# Fitting a minibinder to a Halalkalibacter cupin

A lysine stands out at this site, bringing a positive charge to a surface rich in leucine, methionine, phenylalanine and proline. It belongs to our target, a cupin type-2 domain-containing protein from Halalkalibacter, and we approach it with a helical minibinder of 74 residues. However plausible they look, the structures and binding effects here are predictions, not measurements.

Target: MRLQEKKLPSLNLARKSGGKYEYIEVFLPPKGAGPPLHYHRKFEETFETVDGELKILLANEEKILPPSESFTVKKEEHHAFLNASDKHPVTFRVKLTPANNFETSMRIIYGLAADGEIDEKKGTLKNPMHTALALDMQDTRLVHVPKFIQKFMLDRLAKKAKRKGIDQQLIKKYVK

Starting binder: MLFLLLSGELSPAEKRRQGIQMYVDMLKFGYLALSSEEPRRAFMEWLERAREEPEEFYERARREIEEARRRHGR

Structure prediction before any mutation:
Amino acid sequence: MRLQEKKLPSLNLARKSGGKYEYIEVFLPPKGAGPPLHYHRKFEETFETVDGELKILLANEEKILPPSESFTVKKEEHHAFLNASDKHPVTFRVKLTPANNFETSMRIIYGLAADGEIDEKKGTLKNPMHTALALDMQDTRLVHVPKFIQKFMLDRLAKKAKRKGIDQQLIKKYVK
Amino acid sequence: MLFLLLSGELSPAEKRRQGIQMYVDMLKFGYLALSSEEPRRAFMEWLERAREEPEEFYERARREIEEARRRHGR
Repeated sequence: MRLQEKKLPSLNLARKSGGKYEYIEVFLPPKGAGPPLHYHRKFEETFETVDGELKILLANEEKILPPSESFTVKKEEHHAFLNASDKHPVTFRVKLTPANNFETSMRIIYGLAADGEIDEKKGTLKNPMHTALALDMQDTRLVHVPKFIQKFMLDRLAKKAKRKGIDQQLIKKYVK
Repeated sequence: MLFLLLSGELSPAEKRRQGIQMYVDMLKFGYLALSSEEPRRAFMEWLERAREEPEEFYERARREIEEARRRHGR
């Protein structure tokens, strides 16, 4: 199975004006998973399953969301999500409240992936400054990496990338 | 929130390793961008003590960071 055929789940983006929220529809194939255990500091996420079954992992429990059921992950809550099924796909929606740079980051990541800017052996973006910008735009912190390392490295490297104008270059290329 | 690197048949452990690798890559690049050795030292100490992943993974990560250090002269 080639990596390019399974590079990223399908993503439908719905724009929202006024900064109140962003709204995203996501498709995961059978066995598909999102990012590792992580959290956000500046927004909450409300997951709603449209078709199939979504599994949400929390600090002390799991939740299975069948169609039409929803669940809100609050700021700072550690979580991950994955398809509950090894055989059937899942479609779900995520409402991000308030809105931030998430849609912008996703367009950049998907654009970089389409241009082959992924190190296929590592499964990471080829350019670490792109990684720093994406994590910063998504306000995403990983549970398994010490907090002080993430705060110091991510904030400093993302700030340097912005001073070099790399964020504006990526926006111009992938977001318009 | 969805932060997608690679999907499909990756296990939770493989996803976790991808997350750690993102920080390895940023640290390798950050030798020129950081004014202090403290983040590198702290991350290397953490790698030495982390035992959730195969030892081969941590050994490769340590070698990548040290090679970057030599290449950039600290």

The binder's second helix lies across the site, with its Tyr23 and Met26 on largely nonpolar surface and its Asp25 paired with that target lysine, Lys122. Each design mutates the running best, initially the starting binder.

## Met1His and Lys15Met

Q: What happens with histidine at the binder's N-terminus and methionine in helix 2?

A: The predicted loss is large. Met1 touched the target's Phe102, and Lys15 lay against its Ala33 and Pro36. The variant has no reliable pose, so we cannot tell which mutation matters.

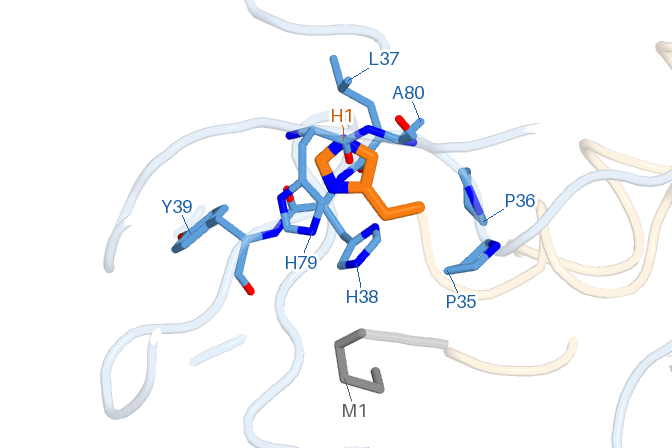
Met1His on the earlier pose, near target Pro35, His38 and Tyr39, with the old side chain gray, the new one orange and target residues blue. The close-ups each come from a single predicted structure, whose polar contacts are dashed; the text follows the consensus of the predictions, so the two can differ.

## Lys15Phe and Leu27Gly

Q: How does helix 2 take a phenylalanine and a glycine?

A: Predicted binding is sharply reduced, and placement becomes uncertain. Phenylalanine puts a rigid ring where lysine met the target's Ala33 and Pro36. Glycine removes the side chain that covered its Met153 and may also loosen the helix.

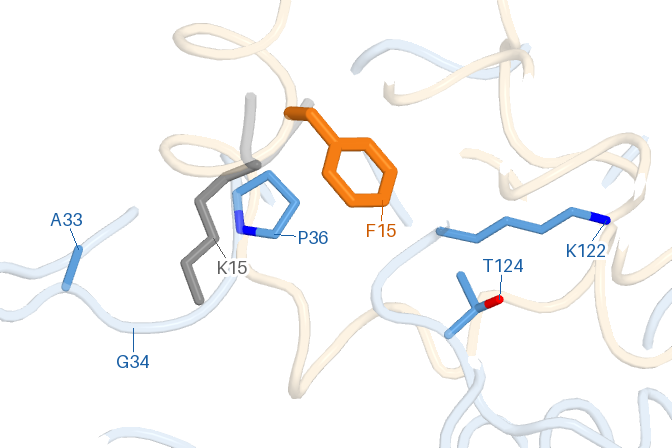
Lys15Phe on the earlier pose, with target Ala33, Gly34 and Pro36.

## Leu2Ile and Leu4Lys

Q: What about replacing two leucines in helix 1?

A: This design scores far below the running best, with no dependable pose. Leu2 only grazed the target's Pro35 and Gln138, and Leu4 a patch including Met106, Ile109 and Tyr110. Lysine's charge may suit that greasy patch poorly, though isoleucine could contribute too.

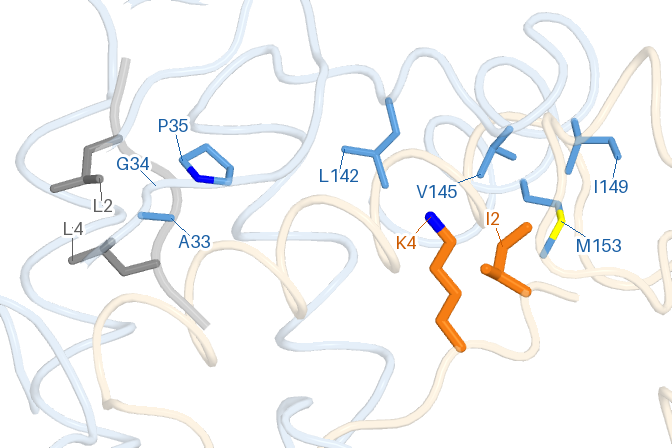
Leu4Lys and Leu2Ile on the earlier pose, with target Pro35, Leu142 and Val145.

## Gln18Leu and Ala33Asp

Q: Suppose helix 2 trades an amide for leucine and acquires an acid?

A: Predicted affinity is much lower, and no clear pose emerges. Leucine cannot make Gln18's hydrogen bond to the backbone of target Gly123. Binder Ala33 brushed the target's Arg156, Leu157 and Lys160, where an acid looks reasonable, but its separate effect is unknown.

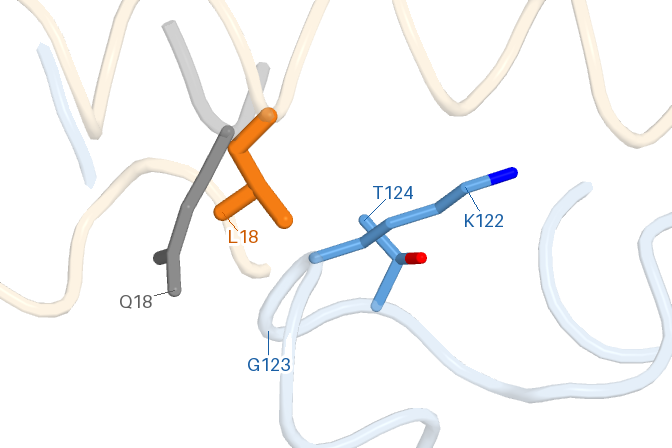
Gln18Leu on the earlier pose, beside target Lys122, Gly123 and Thr124.

## Ala33Asn

Q: What does asparagine alone do at binder position 33?

A: It brings a predicted gain and joins the running best. Where alanine hardly reached the target, asparagine rests against Lys160 and hydrogen-bonds to it, its amide oxygen being a natural partner for lysine. The pose also shifts, so that bond may be only part of the explanation.

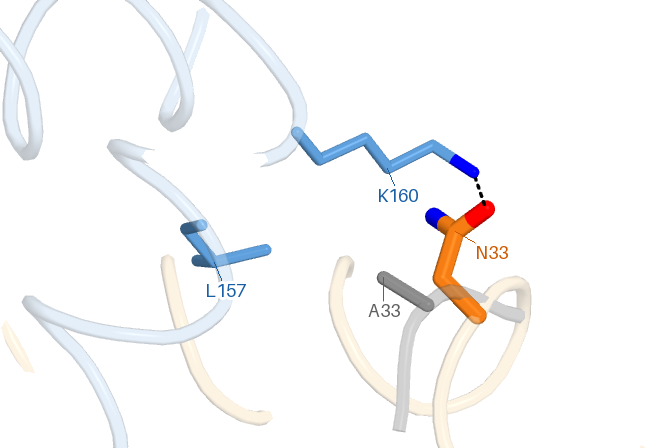
Ala33Asn with target Leu157 and Lys160.

## Lys28Met and Phe29His

Q: What follows from changing these neighbours in helix 2?

A: A large predicted loss follows, with no settled pose. Methionine removes a positive charge close to the target's Lys122, which sounds helpful. However, Phe29 covered the target's Pro128, Met129 and Leu157, and the more polar histidine may suit them badly. Neither effect is isolated.

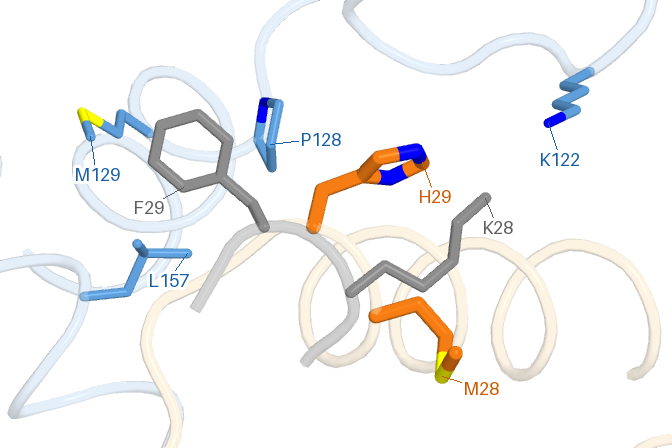
Phe29His and Lys28Met with target Lys122, Pro128, Met129 and Leu157.

## Lys15Arg and Trp46Phe

Q: What if helix 2 gets an arginine and helix 3 a smaller ring?

A: Predicted binding is improved, and both mutations are carried forward. Arg15 keeps lysine's contacts with the target's Ala33, Gly34 and Pro36, adding a hydrogen bond to the Ala33 backbone. Trp46 lay on target Val145 and Pro146, whereas Phe46 meets the hydrophobic Phe148, Ile149 and Phe152. The pose shifts, bringing binder Arg49 onto Phe148 and Glu53 onto Pro146. The credit belongs to the pair.

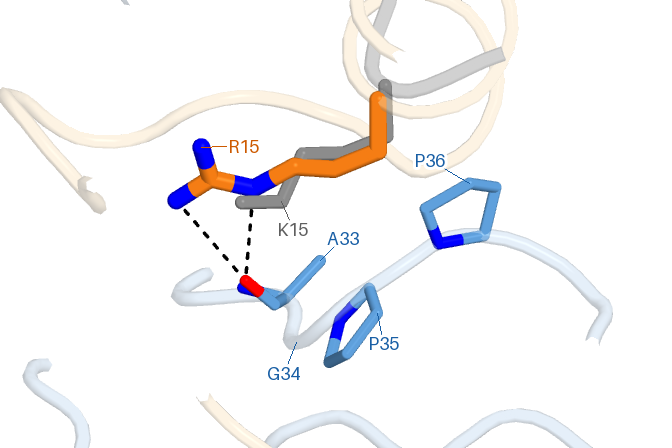
Lys15Arg beside the target loop from Ala33 to Pro36.

## Leu2Phe and Arg16Gly

Q: How does a ring in helix 1 combine with glycine in helix 2?

A: The design scores far below the running best. Phe2 lies against the target's Met106, Ile109 and Leu135, making firmer contact than leucine did. But Gly16 gives up arginine's contact with target His144, and binder Phe46, Ala50 and Phe57 lose contacts at target Phe148 and Ile149. A disturbance spreading from the glycine is one possible reading.

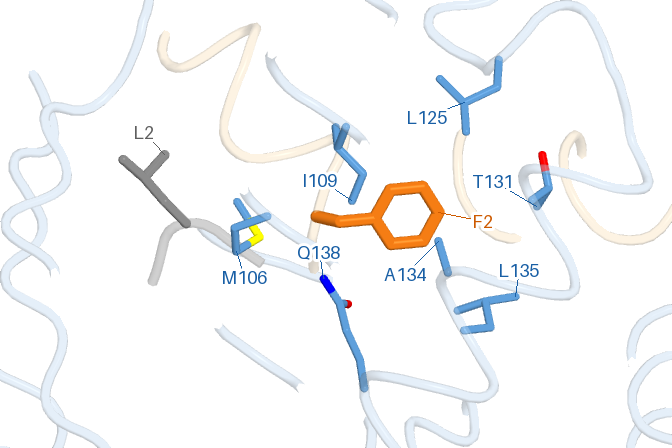
Leu2Phe with target Met106, Ile109 and Leu135, the old binder laid onto the new pose.

## Tyr23Lys and Glu53His

Q: What do lysine in helix 2 and histidine in helix 3 bring?

A: They bring much lower predicted affinity and no trustworthy pose. Tyr23 sat among the target's Leu135, Leu142, Val145 and Met153 while hydrogen-bonding to Gln150. Lysine offers this pocket a charge and no ring, probably a bigger disruption than replacing Glu53 against target Pro146.

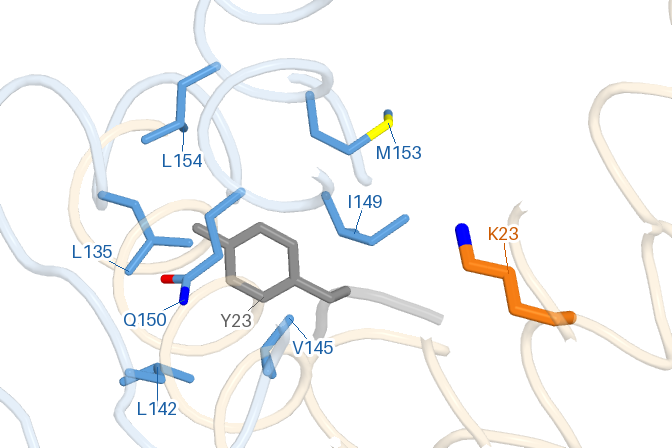
Tyr23Lys on the earlier pose, among target Leu135, Leu142, Gln150 and Met153.

## Gly30Tyr and Pro54Asn

Q: What about tyrosine in helix 2, with asparagine in the loop after helix 3?

A: The pair scores above the running best and replaces it. Gly30 had no steady contact, while Tyr30 spreads over the target's Phe152, Met153 and Arg156, all suitable neighbours for an aromatic ring. Pro54 only skimmed target His144, but Asn54 hydrogen-bonds to its backbone and touches Pro146. Binder Leu6 also reaches target Gly123. Either mutation, or both, could explain the predicted gain.

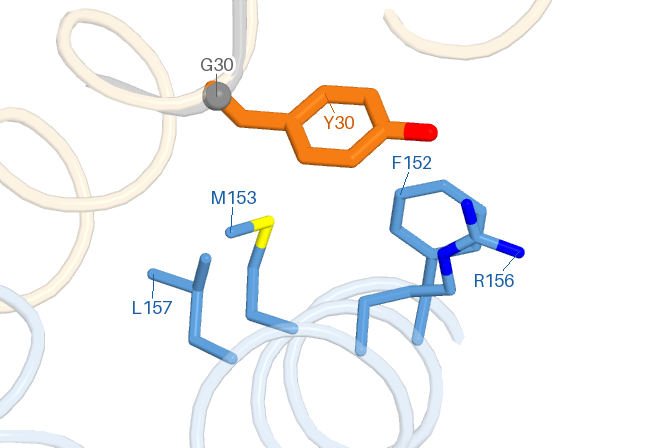
Gly30Tyr with target Phe152, Met153, Arg156 and Leu157.

## Glu9Val

Q: Does valine in the loop after helix 1 make a difference?

A: Predicted binding is essentially unchanged, so the running best stays. Valine rests on target Lys31, which glutamate only brushed. That may be offset elsewhere: binder Leu5 and Leu6 leave target Ala113 and Gly123, and Arg15 loses its bond to the target's Ala33 backbone.

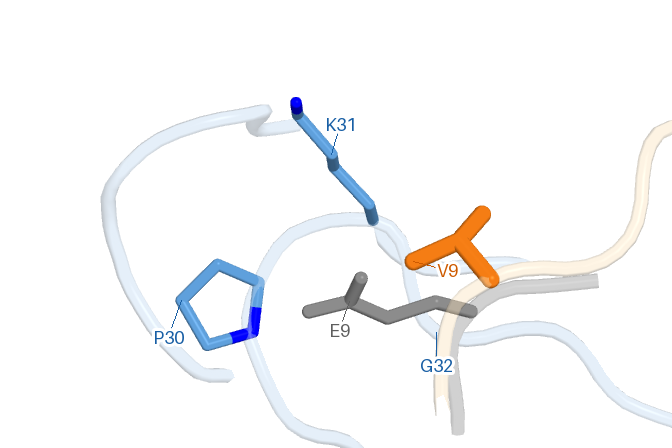
Glu9Val beside target Pro30, Lys31 and Gly32.

## Glu53Gln

Q: What if this helix 3 glutamate loses its charge?

A: The design scores about level with the running best and is not kept. Glutamine preserves the contact with target Pro146 and adds Phe148. Binder Met26 gains target Met153, while Leu5 loses target Ala113. The negative charge appears dispensable here.

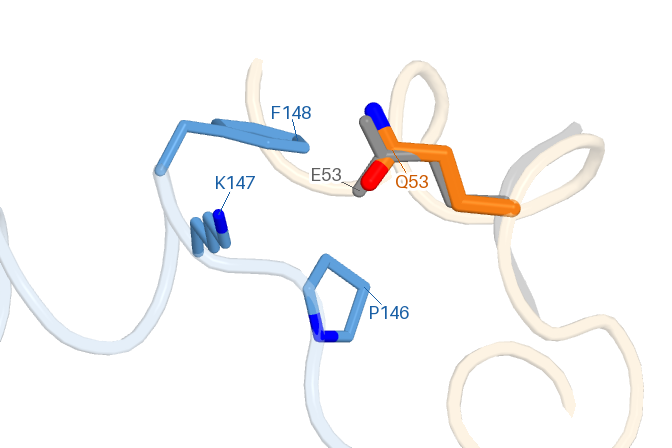
Glu53Gln with target Pro146, Lys147 and Phe148.

## Phe3Tyr and Arg15Ser

Q: How does the binder respond to hydroxyl groups in helices 1 and 2?

A: Predicted affinity barely moves, and neither mutation is retained. Phe3 lay on target Pro35, whereas tyrosine only grazes Met106 and Gln138. Ser15 keeps arginine's hydrogen bond to the target's Gly34 backbone but loses the one to Ala33. Binder Met1 now covers Pro35 and Leu10 bonds to Ala33 backbone to backbone, perhaps compensating.

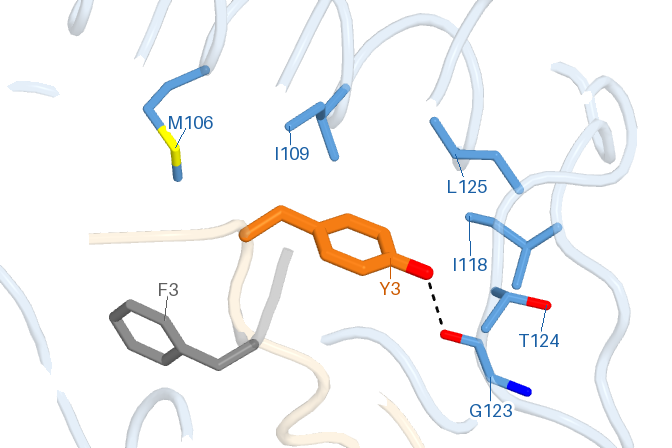
Phe3Tyr with target Met106 and Ile109, the old binder laid onto the new pose.

## Tyr23Ser and Asp25Trp

Q: What happens when one helix 2 side chain shrinks and another grows?

A: Predicted binding is greatly reduced, leaving no credible pose. Serine is too short to fill Tyr23's pocket. Tryptophan cannot form Asp25's salt bridge to target Lys122 and is unlikely to reproduce its hydrogen bond to Thr124. Either could be costly.

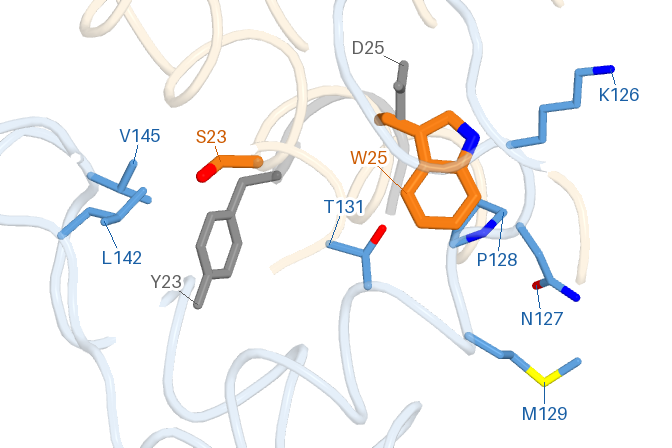
Tyr23Ser and Asp25Trp on the earlier pose, with target Pro128, Thr131, Leu142 and Val145.

## Arg15Gln and Phe57Leu

Q: What comes of glutamine in helix 2 and leucine in helix 4?

A: There is no clear predicted gain or loss, and the running best stands. Gln15 only skims the target loop that arginine hydrogen-bonded to. Leu57 keeps target Val145 but lacks phenylalanine's reach to Pro146 and Ile149. Binder Met26 gains target Met153, yet the contacts do not really explain why the losses cost so little.

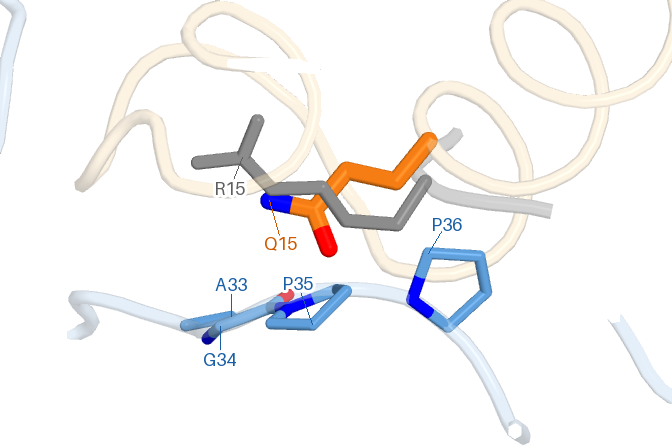
Arg15Gln beside target Ala33, Gly34, Pro35 and Pro36.

## Leu6Phe and Tyr23Arg

Q: And phenylalanine in helix 1, with arginine in helix 2?

A: The result is a large predicted loss, without a convincing pose. Leu6 fitted against the target's Ile118, Gly123 and Thr124, where a ring might be crowded. Arginine can donate hydrogen bonds, but it brings a charge to Tyr23's mostly nonpolar pocket. The repeated losses point toward position 23, although it never changes alone.

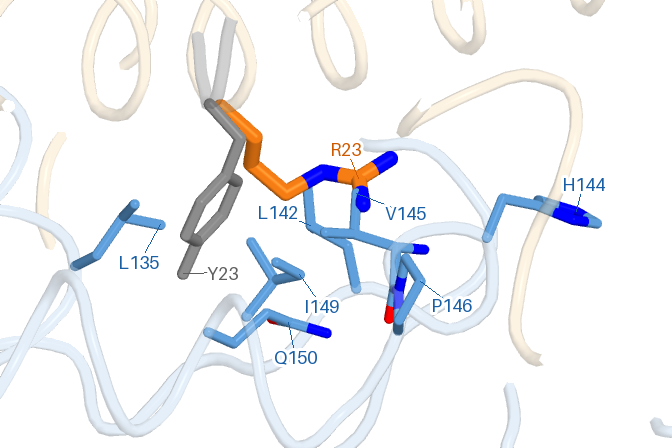
Tyr23Arg on the earlier pose, with target Leu135, Leu142, Val145 and Gln150.

## Leu2Phe and Phe29Leu

Q: What if helix 1 gains a ring while helix 2 gives one up?

A: Predicted binding is about the same, so both are set aside. Position 2 moves from target Ile109 to Val26, Phe81 and Met106. Leu29 keeps target Pro128 but loses Met129 and Leu157. The effects may cancel. Since Phe2 is tolerated here, suspicion for the earlier loss falls more on Arg16Gly, though the running best has since changed.

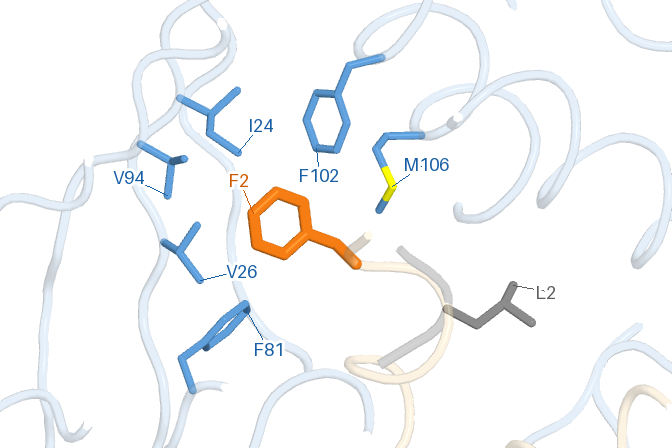
Leu2Phe with target Val26, Phe81 and Met106, the old binder laid onto the new pose.

## Leu4Phe

Q: Does a larger hydrophobic side chain matter at this helix 1 position?

A: Predicted affinity is effectively unchanged, and leucine stays. It touches target Val26, while phenylalanine meets Met106 and Tyr110 instead, apparently an even trade of nonpolar contacts.

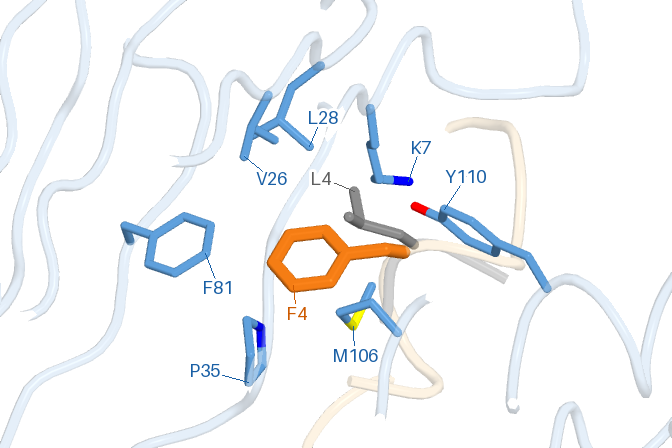
Leu4Phe with target Val26, Met106 and Tyr110.

## What the target asks of a binder

The best design overall carries Lys15Arg, Gly30Tyr, Ala33Asn, Trp46Phe and Pro54Asn. It scores far above the starting binder, and its predicted interface is confident.

Final binder: MLFLLLSGELSPAERRRQGIQMYVDMLKFYYLNLSSEEPRRAFMEFLERAREENEEFYERARREIEEARRRHGR

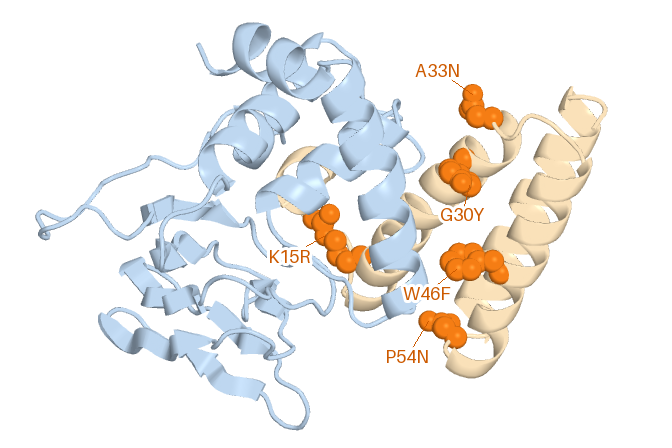
The final complex, with the target pale blue, the binder pale orange and side chains that differ from the start as orange spheres.

The predictions favor a hydrophobic face on binder helix 2. Tyr23 fills the pocket around target Leu135 and Met153 and bonds to Gln150, with Met26, Leu27 and a nonpolar residue at 29 alongside. Aromatic rings at binder positions 30 and 46 suit the target helix bearing Phe148 and Phe152, while the leucines of helix 1 cover the surface near target Ile109 and Ile118.

Around this core, the models favor polar partners: binder Asp25 for target Lys122 and Thr124, Gln18 for the Gly123 backbone, and Asn54 for the His144 backbone. Asn33 gives a predicted gain by itself, although its Lys160 contact is not a steady feature of the final model. Binder position 15 accepts arginine, serine or glutamine, and positions 9 and 53 also have some latitude.

The predictions argue against charged or tiny side chains at binder position 23, lysine at 4, histidine at 29, glycine at 16 or 27, and giving up Gln18 or Asp25. Each of these warnings comes from paired mutations, so it remains an inference.